The target is the lipoyl-binding domain of probable glycine cleavage system H protein 2 from Sulfurisphaera tokodaii.

Target sequence: VIVVGITDIAQTMAGKVVKVRLKKKGTKVERGKPVATMESGKWAGPVPAPASGEIIDVNPDVEKNPVLVNQDPYGKGWLVKMK

Starting antibody Fv, numbered sequentially along each chain: VH: QVQLVQSGAEVKKPGASVKVSCKASGYTSTNAYINWMRQAPGQGLEWMGWILRLNGETTYADKFQGRVTFTLDTSISTAYMELSRLRSDDTAVYYCARLEYVYMYLEYWGQGTLVTVSS VL: DVVMTQSPLSLPVTLGQPASISCRSSQSYLDDFGNHLLHWYLQKPGQSPQLLIYLVSKRDSGVPDRFSGSGSGTDFTLKISRVEAEDVGVYYCMQAIEMRFTFGQGTKLEIK

Co-folded model of the target and the binder:
Amino acid sequence: VIVVGITDIAQTMAGKVVKVRLKKKGTKVERGKPVATMESGKWAGPVPAPASGEIIDVNPDVEKNPVLVNQDPYGKGWLVKMK
Amino acid sequence: QVQLVQSGAEVKKPGASVKVSCKASGYTSTNAYINWMRQAPGQGLEWMGWILRLNGETTYADKFQGRVTFTLDTSISTAYMELSRLRSDDTAVYYCARLEYVYMYLEYWGQGTLVTVSS
Amino acid sequence: DVVMTQSPLSLPVTLGQPASISCRSSQSYLDDFGNHLLHWYLQKPGQSPQLLIYLVSKRDSGVPDRFSGSGSGTDFTLKISRVEAEDVGVYYCMQAIEMRFTFGQGTKLEIK
């Protein structure tokens, strides 16, 4: 199981995240293709899949409260889980 | 609170050019897509294109290609739309709007700028 | 070129009655998330357009639940379950395809 989130470098470049859109549970995604899209104060774009696989869980909290991506990147700020 | 404030109404003669400004205020400035639309009197909305604030990249709707130019002055958070070789059927209210990138809808709209082209 | 066709173009409605607006696209398009980028705007008299519904059926913040959207492929519908006086204005559908945007002609809703 792979937990997908924003890396430290992407956090620095992205700024404060204001919107997040997650692909749905059950979606099969190729490595490098989007699992999510984000918009921040400084950047907007896709979050690429780190490996090919299936999305088995999505975090509804980050769609409701996108700043969690910044505030708790190692805990409640996760985006999707893949196998 | 995000606001897009546009320049005032313009009256132009056929063959002239007009340049409308769209200034962003009220929040942390972002590099975003600023879209331009127009609405002729009694008619519907028409998309004209966008400019990306990050790097000045533009896309123009085919109908306006060659007559419209979008530019930026990032020092004052302002985008510009210039329409050349004006005709009477260019009389319209011109709007700018900021693209919400995640869902691709137009989120914040300027108040509109009436451009009247008459001889 | 994508063409968005709305019907009716003029929609007089009695207060408290339902209203339905149709939007048909000449081109079916699904984004990378499997969704239609099809949105509805309301332009109230003397105002700029404002977002009402996004992604076919999702209400923007503050939009009353009497508004609903539906559809797929090329056919989309906006419904108002009970029209109120504040609903007067022109309704537009808009489709986004590869960062290019097309509006329908607009439907003018009036109280009769």

All structures and binding effects here are computed predictions, not measurements.

Q: Does heavy Tyr101His with light Leu55Trp hold the target more firmly than the starting design does?

A: No, less firmly, by prediction. CDR-H3 gets a smaller, more polar ring and CDR-L2 a bulky one. Neither design can be placed reliably on the target, so contacts offer no explanation. The starting design remains the parent, meaning the best design so far, from which each mutant is made.

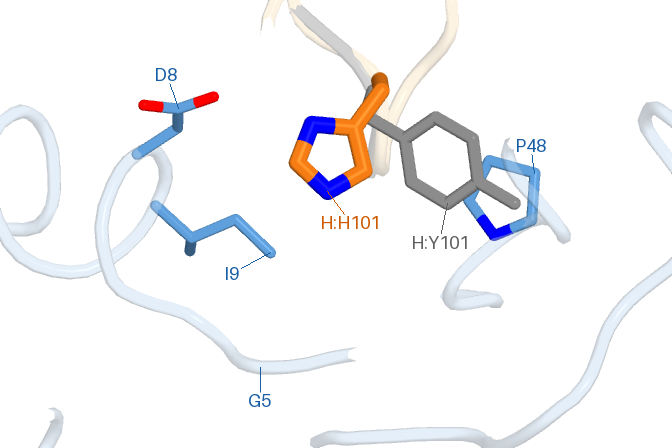
Heavy Tyr101His near target Gly5, Asp8, Ile9 and Pro48, with the parent overlaid on the mutant's pose (old side chain gray, new orange, target residues blue). Dashes in these pictures mark polar contacts in a single prediction; the discussion ignores those that don't recur across predictions.

Q: How does light Leu37Trp affect the favorability of binding?

A: Computed favorability goes down. A large indole replaces a branched aliphatic side chain in CDR-L1. It may be hard to accommodate, but the binding geometry is too uncertain to tell. Leucine stays.

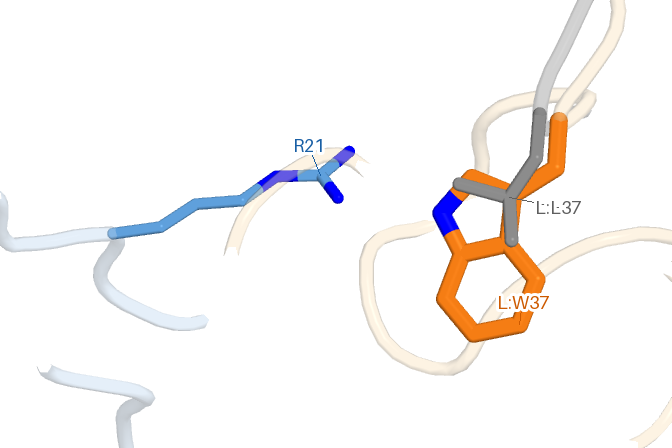
Light Leu37Trp beside target Arg21.

Q: What does heavy Leu99Lys with light Asp32Glu do to affinity?

A: The pair reduces predicted affinity and is dropped. It adds a positive charge to CDR-H3 and lengthens an acidic side chain in CDR-L1. There are no dependable contacts to compare, and either substitution could be responsible.

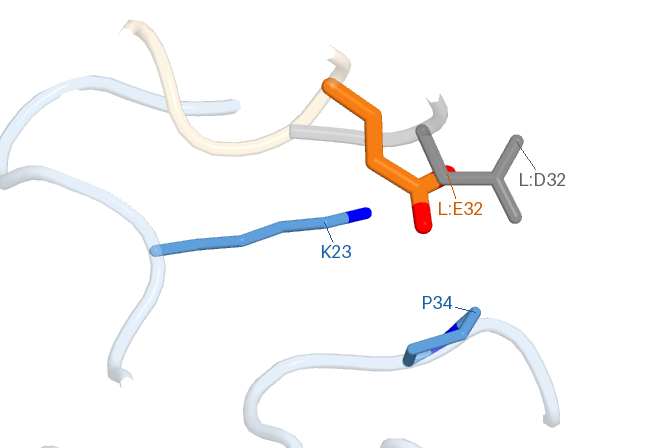
Light Asp32Glu with target Lys23 and Pro34.

Q: Is the effect of heavy Thr30Pro on affinity positive, negative or null?

A: Negative, as modelled, so threonine stays. Proline removes a hydroxyl and the backbone amide hydrogen, and restricts the shapes open to CDR-H1. That restriction is a possible cause, though no reliable pose supports it.

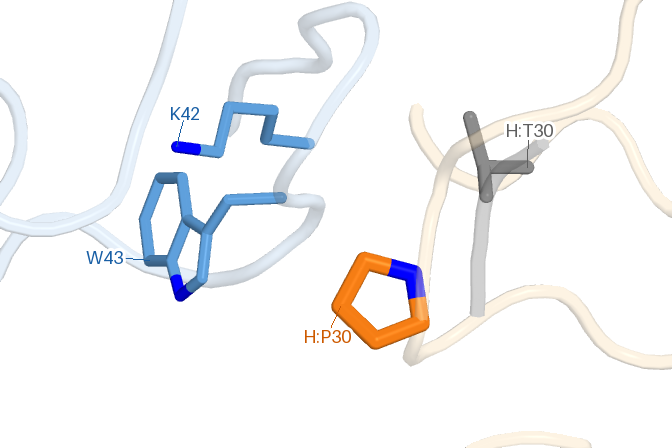
Heavy Thr30Pro near target Lys42 and Trp43, with the parent overlaid on the mutant's pose.

Q: Does the mutant with heavy Thr30Ile and heavy Tyr101Gly lose affinity?

A: Yes, predicted affinity is lost. CDR-H1 becomes more hydrophobic, while CDR-H3 gives up a ring and gains backbone freedom. The pose remains unsettled and the two effects cannot be separated. Neither substitution is kept.

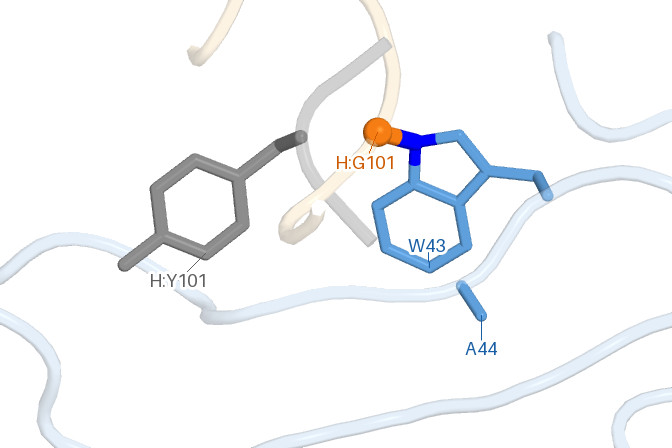
Heavy Tyr101Gly near target Trp43 and Ala44, with the parent overlaid on the mutant's pose.

Q: Is the mutant with heavy Glu107Tyr and light Leu37Trp worse at binding than the parent?

A: Yes, it is expected to be worse, and is set aside. Aromatic rings replace an acid in CDR-H3 and a leucine in CDR-L1, with no trustworthy contacts before or after. The tryptophan is unfavorable alone, so this says little about the tyrosine.

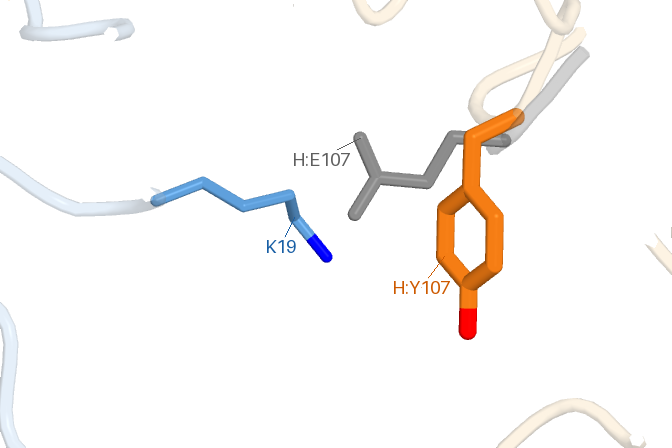
Heavy Glu107Tyr beside target Lys19.

Q: Does heavy Glu107Met leave the target bound more firmly?

A: No, less firmly in the prediction. Methionine keeps a long, flexible side chain in CDR-H3 but has no charge. This suggests that the carboxylate is useful, although the uncertain pose cannot establish a partner for it. Glutamate stays.

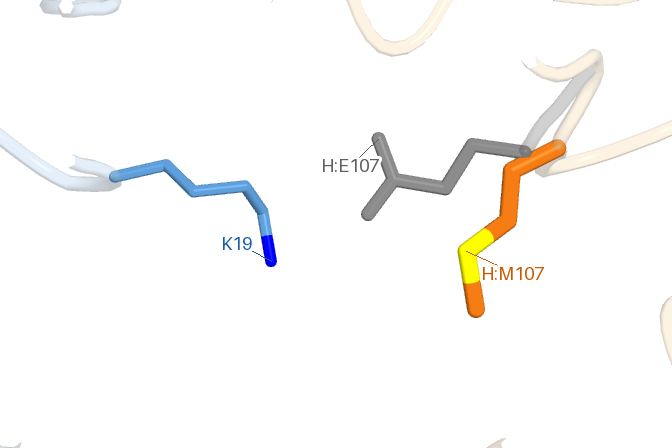
Heavy Glu107Met beside target Lys19.

Q: How is the favorability of binding affected by heavy Tyr105Asp?

A: It is essentially unaffected, as computed. Trading an aromatic ring for a short acid is a substantial chemical change in CDR-H3, but with neither design placed reliably, this is weak evidence of tolerance. The parent is retained.

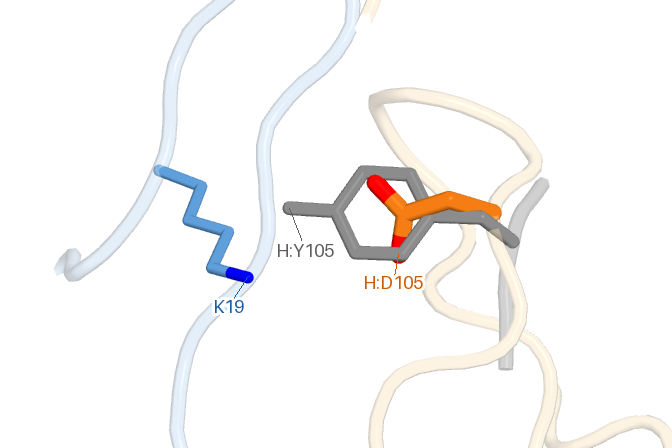
Heavy Tyr105Asp beside target Lys19.

Q: What does heavy Glu100Asp do to affinity?

A: It raises predicted affinity, and a credible pose appears where the parent has none. In CDR-H3, heavy Asp100 rests against target Lys19 and forms a salt bridge with it, while lying near the like-charged target Glu39. Aspartate is one methylene shorter than glutamate, which may position the charge better between an attractive and a repulsive neighbor. This mutant becomes the parent.

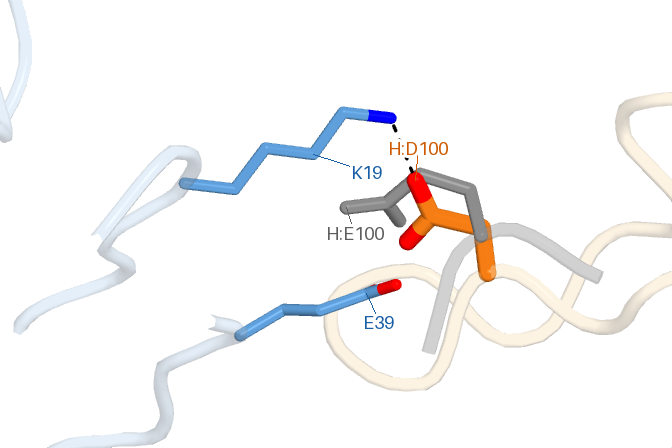
Heavy Glu100Asp with target Lys19 and Glu39.

Q: Is the effect of heavy Tyr101Gln positive, negative or null?

A: Positive for modelled affinity. The CDR-H3 tyrosine lies across target Ala44, Gly45 and Pro46, whereas glutamine touches only Ala44. Meanwhile heavy Ser29 gains contact with target Trp43. Removing the ring may let the neighboring loop settle closer, so a residue can touch less and still suit the interface better. Glutamine is carried forward.

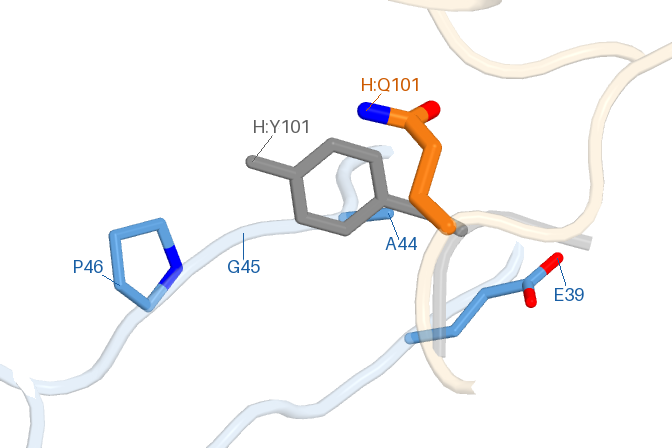
Heavy Tyr101Gln with target Glu39, Ala44, Gly45 and Pro46.

Q: Does the light Phe33Trp mutant lose affinity?

A: Yes, a loss is predicted. In CDR-L1, phenylalanine sits against target Arg21, Leu22, Lys23 and Ala36, and tryptophan exchanges the Leu22 contact for Thr37. Heavy Thr28 gains hydrogen bonding to the backbone of target Gly41, but heavy Ser29 leaves target Trp43. The larger ring may shift how the whole antibody sits. Phenylalanine stays.

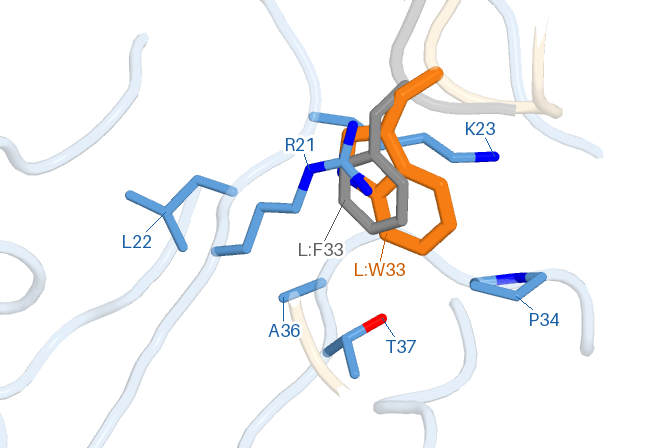
Light Phe33Trp among target Arg21, Leu22, Lys23, Ala36 and Thr37.

Q: Is the heavy Tyr27Glu mutant worse at binding than the parent?

A: No, their predicted binding is comparable. The CDR-H1 tyrosine leans on target Gly41, which glutamate only grazes. Elsewhere, heavy Glu107 is no longer close to the like charge of target Glu39, so reduced repulsion may offset the lost packing. The parent is unchanged.

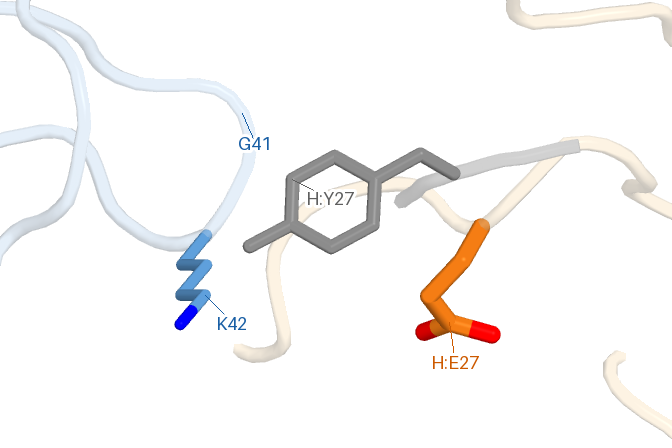
Heavy Tyr27Glu near target Gly41 and Lys42.

Q: Does heavy Met104Gly leave the target bound more firmly?

A: No, about as firmly, as modelled. Neither residue makes lasting contact with the target, despite sitting in CDR-H3, which may explain the tolerance. A backbone hydrogen bond appears between light Asp32 and target Lys23 without evident benefit. Methionine is retained.

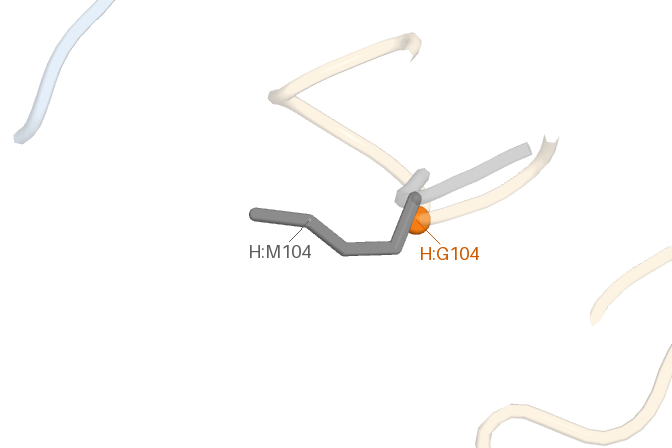
Heavy Met104Gly, with no target residue close enough to be drawn.

Q: How does heavy Asp100Glu affect the favorability of binding?

A: Computed favorability goes down sharply. Aspartate has its packing and salt bridge with target Lys19, but with glutamate restored, the antibody no longer has a dependable pose. The preference for the shorter acid thus holds with either tyrosine or glutamine at heavy 101. Since the charge is the same, reach and geometry probably decide it. Aspartate stays.

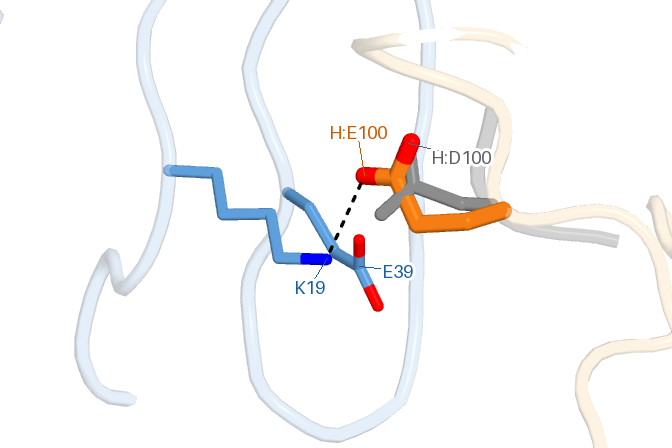
Heavy Asp100Glu with target Lys19 and Glu39.

Q: What does heavy Ser29Leu do to affinity?

A: It raises predicted affinity greatly. The CDR-H1 serine touches target Lys42 and Trp43. Leucine keeps both and reaches target Glu39, which also gains a hydrogen bond from heavy Tyr27. The larger nonpolar side chain plausibly fills space against the indole and the aliphatic stems of the charged residues. This mutant becomes the parent.

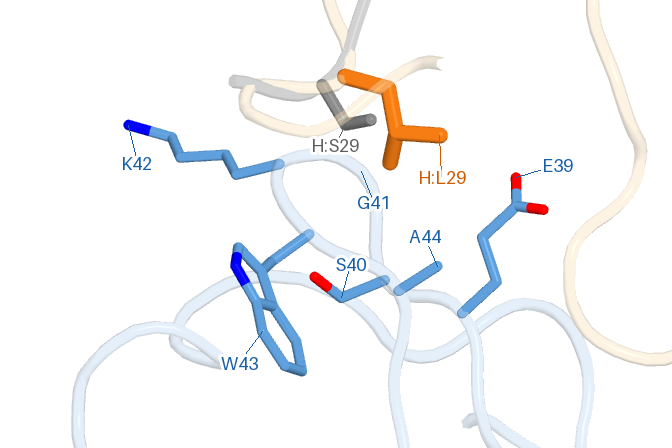
Heavy Ser29Leu along target Glu39 to Ala44.

Q: Is the effect of heavy Leu29Pro positive, negative or null?

A: Negative for expected affinity. Proline keeps the contact with target Trp43 but loses Glu39 and Lys42, and the hydrogen bond from heavy Tyr27 disappears. Like serine, it seems to lack leucine's reach, and it may also constrain the loop. Leucine stays.

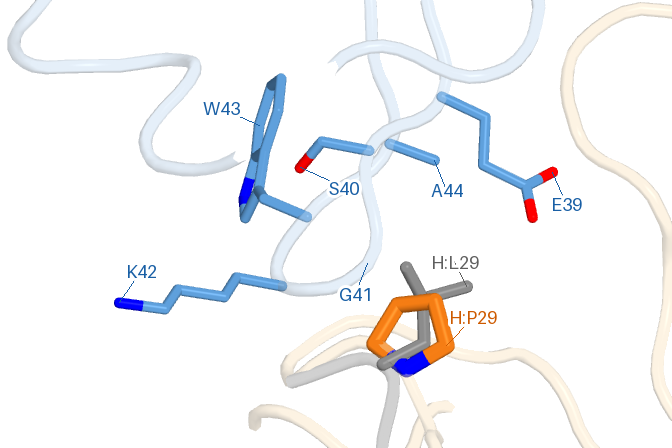
Heavy Leu29Pro along target Glu39 to Ala44.

Q: Does the mutant with heavy Thr28Ile and light Asn35Asp lose affinity?

A: No, it gains predicted affinity. In CDR-H1, isoleucine merely brushes target Gly41 and Lys42, as threonine does. In CDR-L1, asparagine's hydrogen bond to target Arg21 gives way to aspartate's salt bridges with Arg21 and Lys24, and light Phe33 gains a backbone hydrogen bond to target Lys24. An acid suits this basic patch, but neither substitution is tested alone, so the credit belongs to the pair. Both are carried forward.

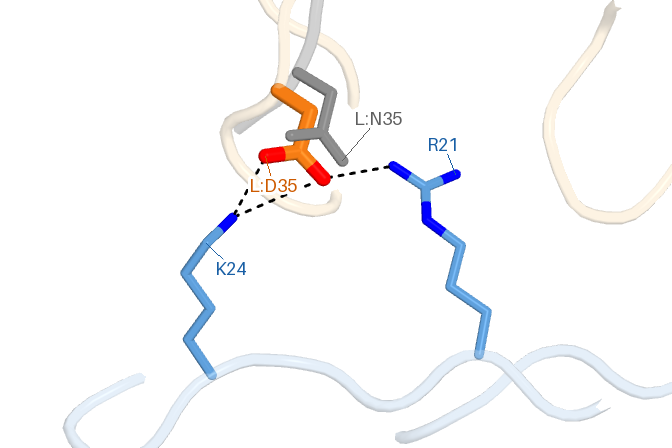
Light Asn35Asp with target Arg21 and Lys24.

Q: Is the heavy Leu54Ser mutant worse at binding than the parent?

A: No, they are computed to be comparable. The CDR-H2 leucine touches target Trp43, while serine makes no persistent contact. Heavy Asp100 also loses its packing against target Lys19. The contacts do not explain why these losses cost so little, though CDR-H1 may cover the tryptophan well enough. The parent is retained.

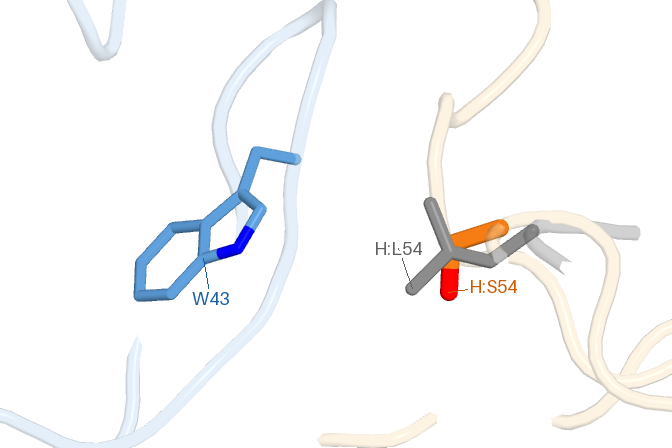
Heavy Leu54Ser beside target Trp43.

The best design of the series carries heavy Thr28Ile, Ser29Leu, Glu100Asp and Tyr101Gln, with light Asn35Asp. It is predicted to bind far better than the starting design, and its interface is modelled with moderate confidence.

Final sequence: VH: QVQLVQSGAEVKKPGASVKVSCKASGYILTNAYINWMRQAPGQGLEWMGWILRLNGETTYADKFQGRVTFTLDTSISTAYMELSRLRSDDTAVYYCARLDQVYMYLEYWGQGTLVTVSS VL: DVVMTQSPLSLPVTLGQPASISCRSSQSYLDDFGDHLLHWYLQKPGQSPQLLIYLVSKRDSGVPDRFSGSGSGTDFTLKISRVEAEDVGVYYCMQAIEMRFTFGQGTKLEIK

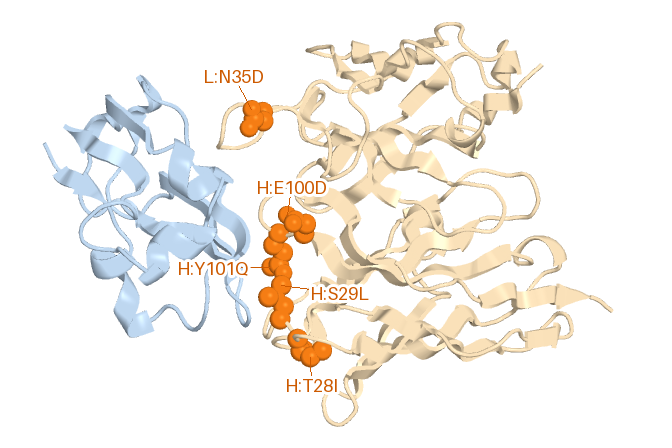
The final complex, with the target pale blue, the antibody pale orange and side chains that differ from the start as orange spheres.

The predictions favor well-placed acids facing the target's basic Lys19, Arg21 and Lys24. Heavy Asp100 and Glu107 pair with target Lys19, light Asp31 with Arg21, and light Asp35 with Arg21 and Lys24. The evidence is strongest at heavy 100, where the short acid is much preferred. Target Glu39 lies close to both heavy-chain acids, but has a salt bridge from heavy Arg98 and a hydrogen bond from heavy Tyr27.

They also favor packing groups of the appropriate size: leucine at heavy 29 against target Glu39, Lys42 and Trp43, glutamine over tyrosine at heavy 101 beside target Ala44, and phenylalanine at light 33 against target Arg21 to Lys23 and Ala36. Heavy Thr30 and Asn31 add hydrogen bonds to the target backbone on either side of Trp43. Heavy Val102 lies across the target's strands and heavy Tyr103 meets target Arg21, though neither is varied here.

The predictions argue against lengthening the acid at heavy 100, removing the charge at heavy 107, placing proline at heavy 29 or 30, and placing tryptophan at light 33 or 37. Heavy 27, 54 and 104, and less certainly 105, each accept the one alternative tried with little change in predicted binding.